# Fitting a helical minibinder to CD630_34000

On the nucleotide-binding protein CD630_34000, a helix bearing leucine and phenylalanine side chains lies beside a short stretch of strand, with polar and charged loops around them. This is the surface our 91-residue minibinder covers, using its first two helices.

Target sequence: MKFVIVTGLSGSGKSETMRALEDMGFYCVDNLPPALITKFAELCYQPNSSIDKVALGIDIRGRKFFEALHESLNYLEKENYEYEMVYLDCNDDVLLKRYKMTRRNHPLAKDMQIPEGIKMERKIMEPLKELSTCIIDTTNMKPKDLKEEIKKIYSSGEDNPNLTISVVSFGFKHGILADADLVFDVRFLPNPYYVEELRAKTGDDKEVRDYVMNSKISEEFYVKLLDMIHFLVPQYIEEGKQHLVIGVGCTGGRHRSVTITNLIAEDLSNKGYRVVKKHRDSMLR

Starting binder: SSAREETIIEKLVAFYEQYMKLRRERREEGEGEGEEEEDRQFERMFFRLTDKLMPGVGGILRLLLWRRGVRLVDVTAEELRRLQREAVRRR

A model of the two together, with the target as the first chain:
């Protein structure tokens, strides 16, 4: 379990940080009151939880937020829940400019002017900065720079900061996938259409997947397919490609192509790539 | 198991109830502006979390929270009565 608490001054880039972590597969919860951190952590650390990476944004409002946060952090430490704190900082002049451009009120500036709200927030937040394991100064960062910094800190060894891979199943009878960069024809694999019980199902069904993959040809093809993809993706990253479309086609786009698309997408996602999966024709008759 | 599922459901209910307690305390301190949109955002986050941890129990949780007096923003009273009728029929 990776558990990251995102903190920092309002307007310093917390939202961009949360989005970057979400793009990396973190389950993100924003504006959580600090008093709820302990119950949220207990839910996430359940045995066999489907959540393995968590990012929390905390709500700084309320007169007792620091006391509640401190109590919650002490609980996490006592229960041996490992966590990391990231503090986002930015100098006051840049924060003021950011608030003026967005026309948003500072959370603490209801009864005072924005510069005074920023100074008050900085004073209140200083103990959190001291407790944080990572401090990121966003004063001279554009949103793109911040996203790259977050990726450096929290990436797996196979991170692809600028590439999105789309894995798309299609049926040749419904037309080729015209925008694909790579196309794999899998019509030579075992065809579930001729099995009555499987005909109405799709490659999302285990029975169909098992039928398609239960042959030496299917296994050998898939090994070679992954090997080629794993070789090509780093080359496209080096080239500066931002979007890669991998098309997998069978006759109808329901069984064999859906099966292989699901397997590719899972493998690439497990390796840390940003993957979008689409079954173009699986629901067509 | 059923006992493990009941424990997680109880923790989810307790999590939501603690949020509502904190919201009441914040109102008493005069910090309640923008409150309905915040509650809607928390409710959406909560049911996304529920779906991630225990797919398929969102309806049950809505009924449990409603019976405990929690006002849900994205659910109508008619929808809750329908869910309650369905639960009784299964007995």
């Amino acid at each position: 379990m990776k558990f990251v608490i995102v903190t920092g001054l309002s307007g310093s880039g917390k939202s961009e940080t949360m989005r970057a972590l979400e793009d990396m597969g973190f389950y993100c919860v924003d504006n959580l009151p600090p008093a709820l951190i302990t119950k949220f952590a207990e839910l996430c650390y359940q045995p066999n939880s489907s959540i393995d990476k968590v990012a929390l944004g905390i709500d700084i409002r309320g007169r007792k937020f620091f006391e509640a946060l401190h109590e919650s952090l002490n609980y996490l430490e006592k229960e041996n829940y490992e966590y990391e704190m990231v503090y986002l900082d930015c100098n006051d002049d840049v924060l003021l400019k950011r608030y003026k451009m967005t026309r948003r009120n500072h959370p603490l500036a209801k009864d005072m002017q924005i510069p005074e709200g920023i100074k008050m927030e900085r004073k209140i937040m200083e103990p959190l900065k001291e407790l944080s394991t990572c401090i990121i100064d966003t004063t001279n960062m554009k949103p793109k720079d911040l996203k790259e910094e977050i990726k450096k800190i929290y990436s797996s060894g196979e991170d692809n900061p600028n590439l999105t891979i789309s894995v798309v199943s299609f049926g040749f009878k419904h037309g080729i996938l015209a925008d694909a960069d790579l196309v794999f024809d899998v019509r030579f694999l075992p065809n579930p259409y001729y099995v009555e019980e499987l005909r109405a199902k799709t490659g999302d069904d285990k029975e169909v997947r098992d039928y398609v993959m239960n042959s030496k040809i299917s296994e050998e093809f898939y090994v070679k397919l992954l090997d080629m993809i794993h070789f090509l993706v780093p080359q496209y990253i080096e080239e500066g490609k931002q979007h890669l479309v991998i098309g997998v086609g069978c006759t109808g786009g329901r069984h064999r192509s859906v099966t292989i698309t699901n397997l590719i997408a899972e493998d690439l996602s497990n390796k840390g790539y940003r993957v979008v999966k689409k079954h173009r024709d699986s629901m067509l008759r | 198991s059923s006992a493990r599922e009941e424990t997680i459901i109880e923790k989810l209910v307790a999590f939501y109830e603690q949020y509502m307690k904190l919201r009441r305390e914040r109102r008493e301190e005069g910090e309640g502006e923008g409150e309905e949109e915040e509650d809607r955002q928390f409710e959406r986050m909560f049911f996304r979390l529920t779906d991630k941890l225990m797919p398929g129990v969102g309806g049950i949780l809505r009924l449990l929270l409603w019976r405990r007096g929690v006002r849900l923003v994205d659910v109508t009273a008619e929808e809750l009565r329908r869910l309650q009728r369905e639960a009784v029929r299964r007995r």

Every structure and binding effect here is computed, not measured in a lab.

In the starting model, binder helix 1 runs along target residues L36, K39 and L43, while helix 2 reaches the target strand at Y27 and V29. Each variant is made from the baseline, meaning the best design so far, and compared with it.

## The target helix and its neighboring strand

The first variant, F15E in helix 1, is predicted to bind far worse. The binder's phenylalanine sits among target L32, L36, K39, F40 and L43, and with glutamate in its place the model finds no reliable placement for the binder. The likely cause is the cost of burying a charge among mostly nonpolar side chains. F15 stays.

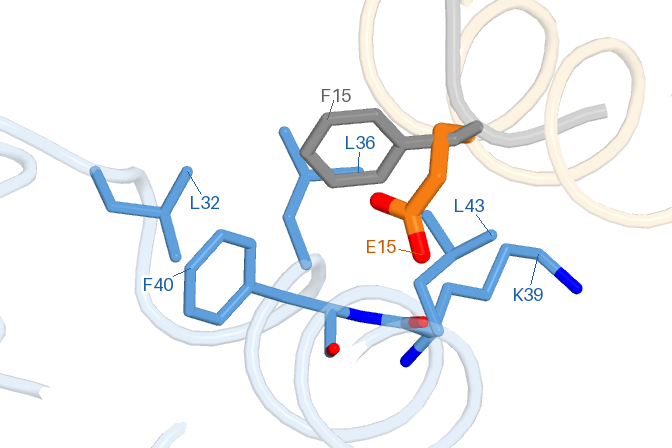
F15E overlaid on the baseline pose, with the old side chain gray, the new one orange, and target L32, L36, K39, F40 and L43 blue. Only one of the repeated predictions is pictured each time, with dashes for its possible hydrogen bonds; the text follows the consensus of the predictions, so the two can differ.

Combining L12I in helix 1 with F42Q and M45F in helix 2 gives a variant that ranks far lower. I12 only grazes target L43, which leucine rested against, and Q42 gives up the contact with target L36. F45 keeps methionine's contact with target V29 and adds Y27 and F40, but the salt bridge from binder E38 to target R61 disappears. The losses seem to outweigh the gains, and none of the mutations is kept.

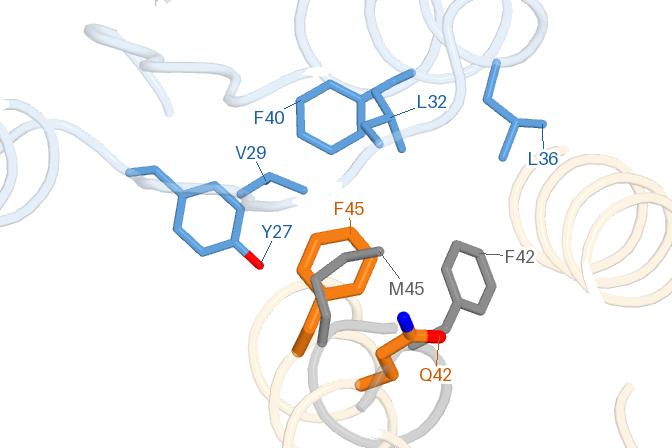
M45F and F42Q with target Y27, V29, L32, L36 and F40.

## Along helix 2

With Y19Q, E31W and L53Q, the modelled interaction gets much weaker, so the baseline holds. Originally, binder Y19 in helix 1 touches target L36, E31 brushes target G62 and R63, and L53 lies against target L43 and I51. The variant has no trustworthy pose to inspect. Turning two hydrophobic contacts polar is a plausible cause, though the tryptophan may also contribute.

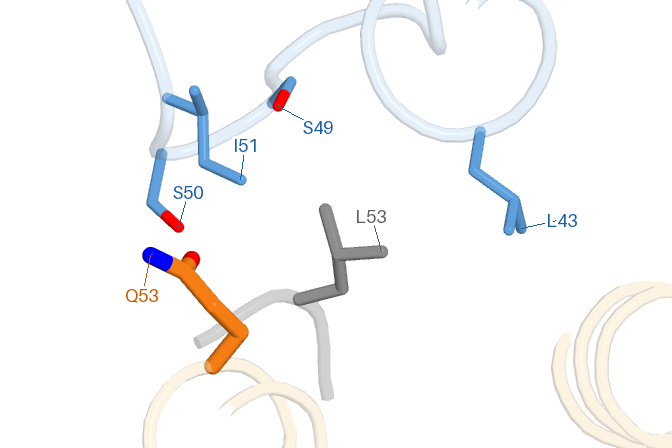
L53Q overlaid on the baseline pose, near target L43, S49, S50 and I51.

The calculation disfavors E31L, K52W and L53F together. Each new side chain adds contact: L31 settles against target G62, W52 spreads over target Y27, C28 and V29, and F53 reaches target C44. However, the backbone hydrogen bond from position 52 to target S50 is lost, as are the hydrogen bonds from binder L49 to target Y27 and binder R4 to target P47. The extra bulk may unseat the helices, and the variant is dropped.

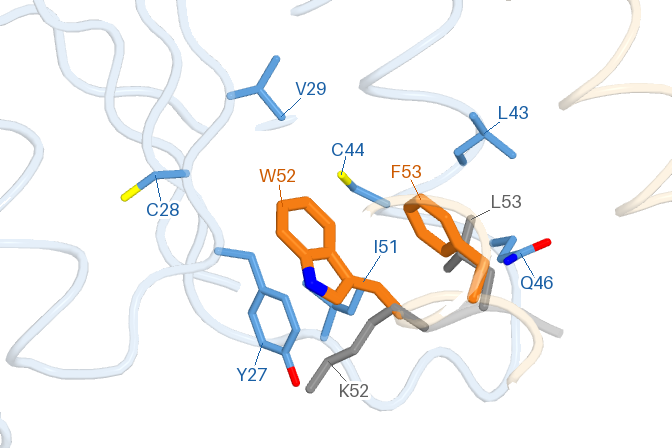
K52W and L53F with target Y27, C28, V29, L43, C44 and I51.

M45L, R48I and L49Y lower the predicted affinity sharply. In the baseline, these positions face the target strand, with M45 on V29, R48 just reaching Y27, and L49 against Y27 and F40. The variant docks differently, putting L45 on target F172 and I176 and Y49 on target A180 through V183, while I48 has no consistent partner. This suggests that the original residues help specify the site, and they are retained.

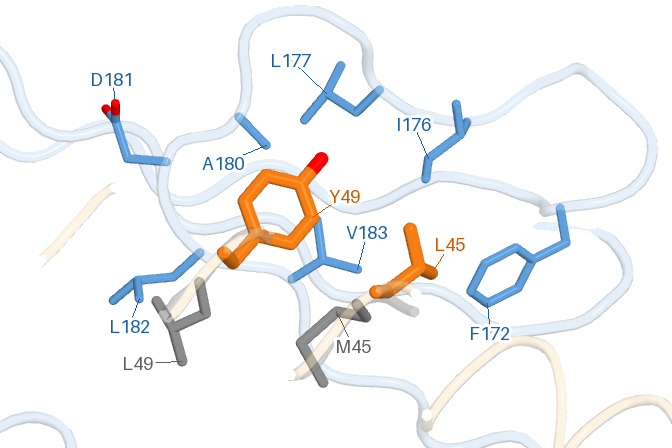
L49Y and M45L near target F172, I176 and A180 through V183, with the baseline binder superimposed on the variant's pose.

F42W on its own ranks higher and becomes the baseline. The phenylalanine leaned on target L36, whereas the larger tryptophan hardly reaches it. Elsewhere, binder R4 moves its hydrogen bond from the backbone of target P47 to that of N48, and binder L22 loses touch with target A35 and L36. These contacts don't explain the gain.

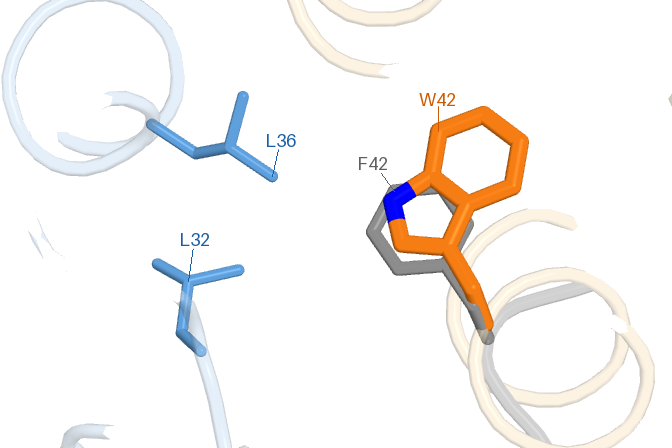
F42W beside target L32 and L36.

## Around target L43 and the arginine loop

The variant carrying L12F, E29A and G34F is predicted to bind better, and all three mutations carry forward. F12 offers target L43 a larger nonpolar surface than leucine did. At the end of helix 1, A29 gives up a salt bridge with target R63, while F34 in helix 2 lightly touches target R61, where glycine had no regular contact. Binder R48 also closes in on target Y27, and binder Q18 gains a hydrogen bond to target T38. Better packing may be responsible, but no single mutation can take the credit.

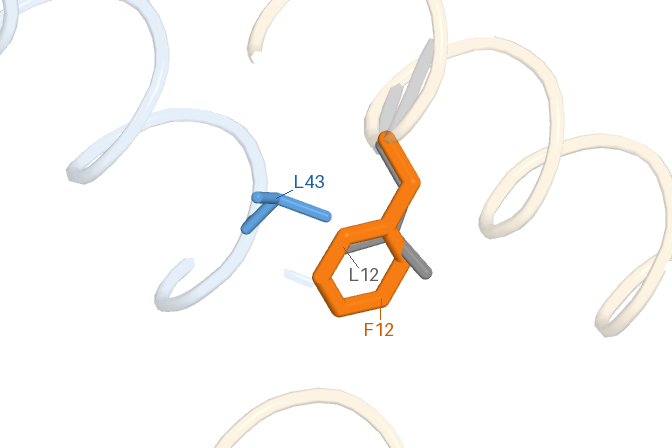
L12F beside target L43, with the baseline binder superimposed on the variant's pose.

K11R, F12Y and R26L, all in helix 1, are strongly disfavored by the calculation. K11 lay across target L43 and Q46, but arginine only skims E42 and Q46. Y12 still meets target L43, now bringing a hydroxyl that may be costly to bury. L26 loses arginine's faint contacts with target P33 and D59. Looser packing along the target helix is one possible explanation, and the baseline is unchanged.

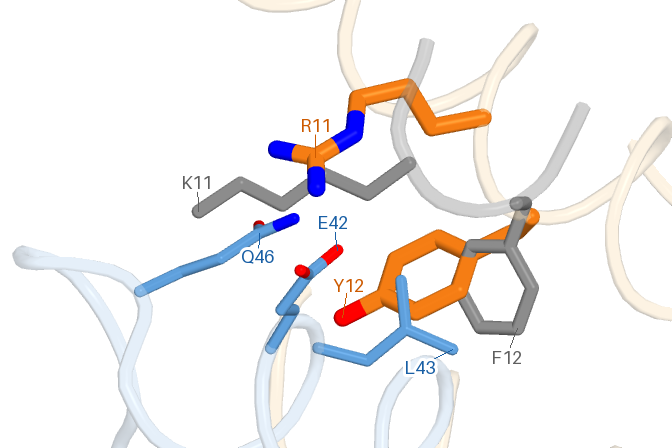
K11R and F12Y with target E42, L43 and Q46.

## The rim and helix 3

Predicted affinity hardly moves with T7V, F34L and L53I, which are not adopted. Position 7 in helix 1 has no lasting target contact in either form, and position 34 remains at the fringe of target R61. I53 covers target L43 and I51 as leucine did, suggesting that a similarly sized aliphatic side chain can do the same job.

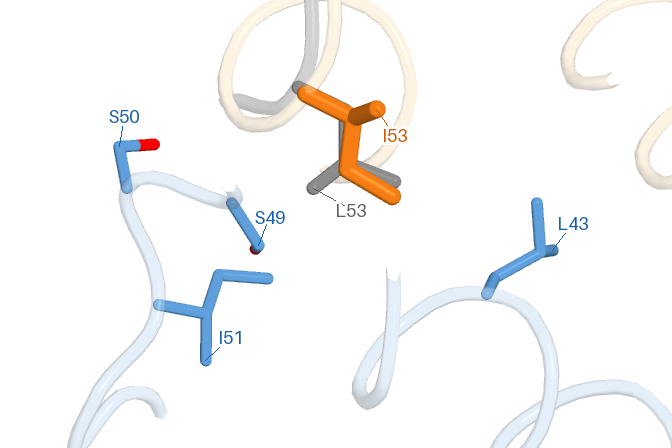
L53I with target L43, S49, S50 and I51.

R62E, a charge reversal in binder helix 3, ranks about level with the baseline. Neither side chain makes a consistent contact with the target, which probably explains the indifference. The binder keeps R62.

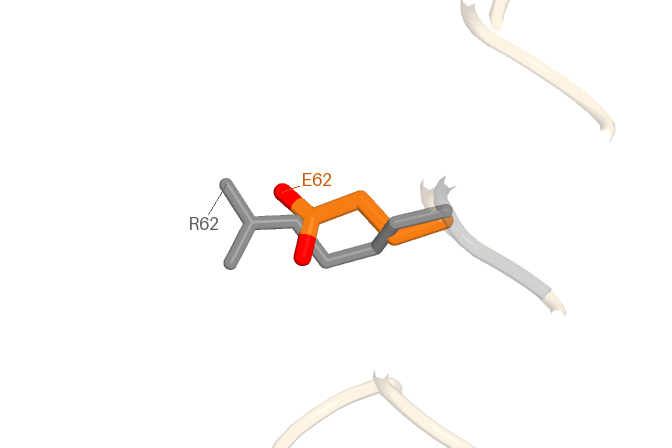
R62E with the baseline binder superimposed on the variant's pose and no target residue close enough to draw.

## Around target L36

L22I leaves the modelled interaction about as strong as before. In helix 1, leucine touches target P33, and isoleucine extends that contact to A35 and L36. Binder R26 gains a salt bridge with target D59, while binder Q18 loses its hydrogen bond to target T38. The changes may offset one another, and L22 stays.

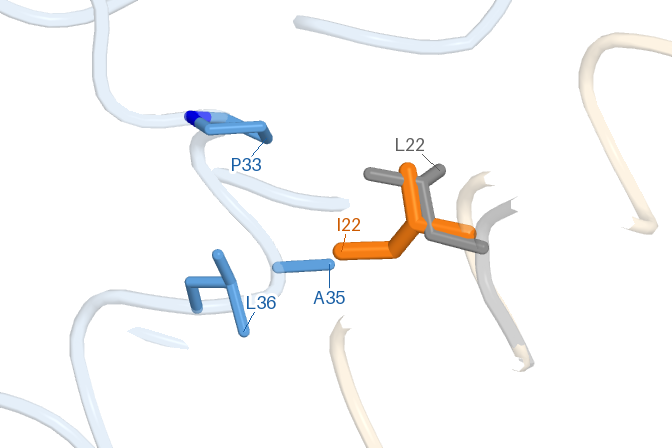
L22I with target P33, A35 and L36.

Next come F15L, D39A and W42F, and predicted affinity is higher. L15 holds on to target L36, K39 and L43, although it no longer reaches F40. The restored F42 rests on target L36 again, and binder position 39 has no stable contact before or after. The arrangement at the target's arginine loop also changes: binder R26 hydrogen-bonds to the backbone of target R61, the backbone of binder A29 bonds to target R63, and binder E38 loses its salt bridge with target R61.

This variant becomes the baseline. Since F42W was favored alone, its reversal is not necessarily the helpful part of this combination.

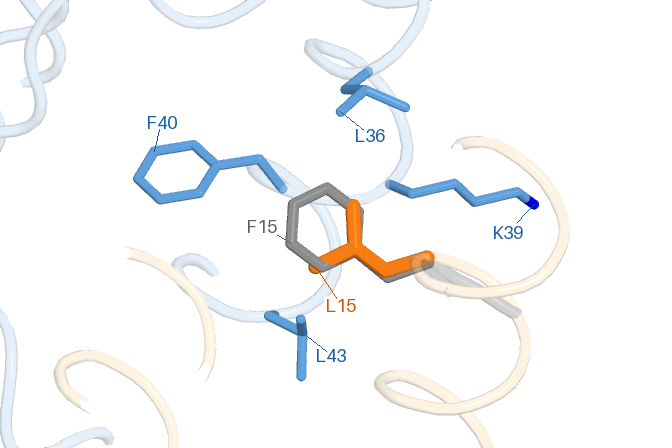
F15L among target L36, K39, F40 and L43, with the baseline binder superimposed on the variant's pose.

## Between target Y27 and I51

The calculation has no clear preference when F12M, E33W and K52E are introduced together. M12 maintains the contact with target L43, and W33 in helix 2 trades a salt bridge with target K110 for packing against it. E52 still lies along target Y27 and I51 and keeps the backbone hydrogen bond to target S50. Those interactions don't require a positive charge, which may be why the reversal is tolerated. The baseline stands.

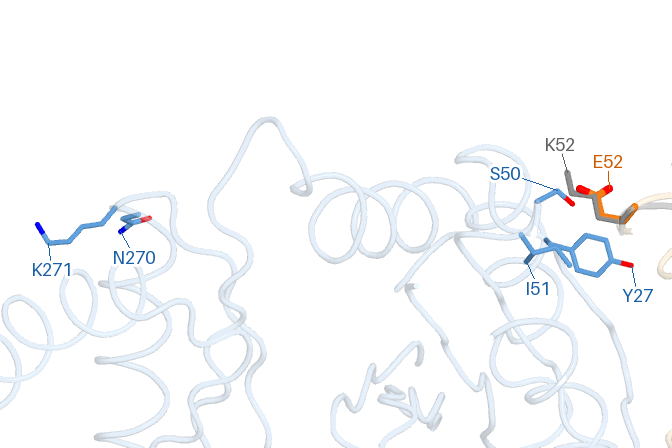
K52E with target Y27, S50, I51, N270 and K271.

With R44T, L49V and L53H in helix 2, the binder is predicted to bind far worse. Position 44 has no regular target partner either way. The shorter V49 retains target Y27 and F40 but loses L43, while H53 puts a polar ring where leucine met target L43 and I51. Hydrogen bonds from binder R26 and R48 to the target backbone also vanish. A poorer hydrophobic fit around target L43 is a reasonable inference, and the variant is discarded.

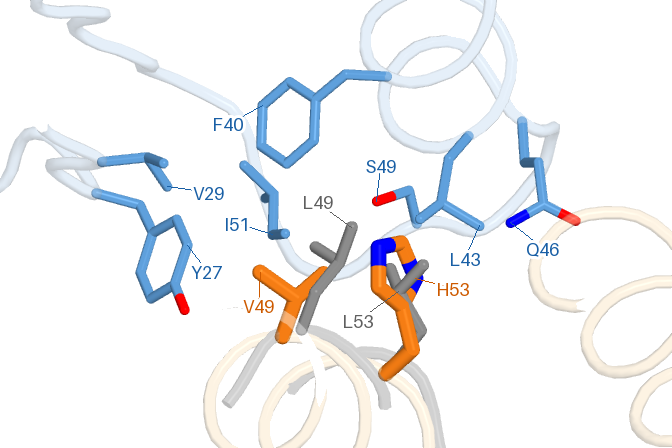
L49V and L53H with target Y27, V29, F40, L43 and I51.

## The whole interface

The best design overall carries L12F, F15L, E29A, G34F and D39A, with position 42 back at its original phenylalanine. It ranks far higher than the starting binder, and its interface is predicted with confidence.

Final binder: SSAREETIIEKFVALYEQYMKLRRERREAGEGEFEEEEARQFERMFFRLTDKLMPGVGGILRLLLWRRGVRLVDVTAEELRRLQREAVRRR

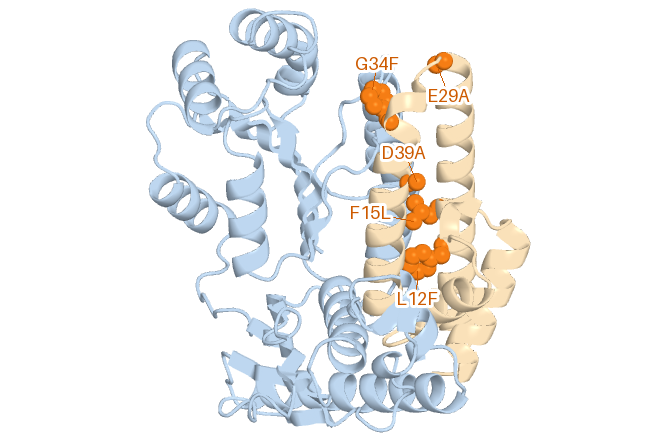
The final complex, with the target pale blue, the binder pale orange, and side chains that differ from the start as orange spheres.

The predictions favor a hydrophobic binder face over target L36, F40 and L43, continuing to Y27, V29 and I51. On helix 1, that means leucine or phenylalanine at 15 and phenylalanine or methionine at 12, flanked by K11 and Y19. On helix 2, it means an aromatic residue at 42, methionine at 45, leucine at 49, and leucine or isoleucine at 53. Around this core, binder R4, R26 and R48 hydrogen-bond to the target backbone, and binder E31 and E37 pair with target R63 and R61.

The clearest thing to avoid is a negative charge at binder position 15. With less certainty, because the mutations came in groups, the predictions also argue against polar residues at 42 and 53, glutamine at 19, changes of shape at 45 and 49, and bulky aromatics at both 52 and 53. Extra contact alone does not ensure higher predicted affinity: the favored designs keep the nonpolar patch covered while preserving hydrogen bonds along its edge.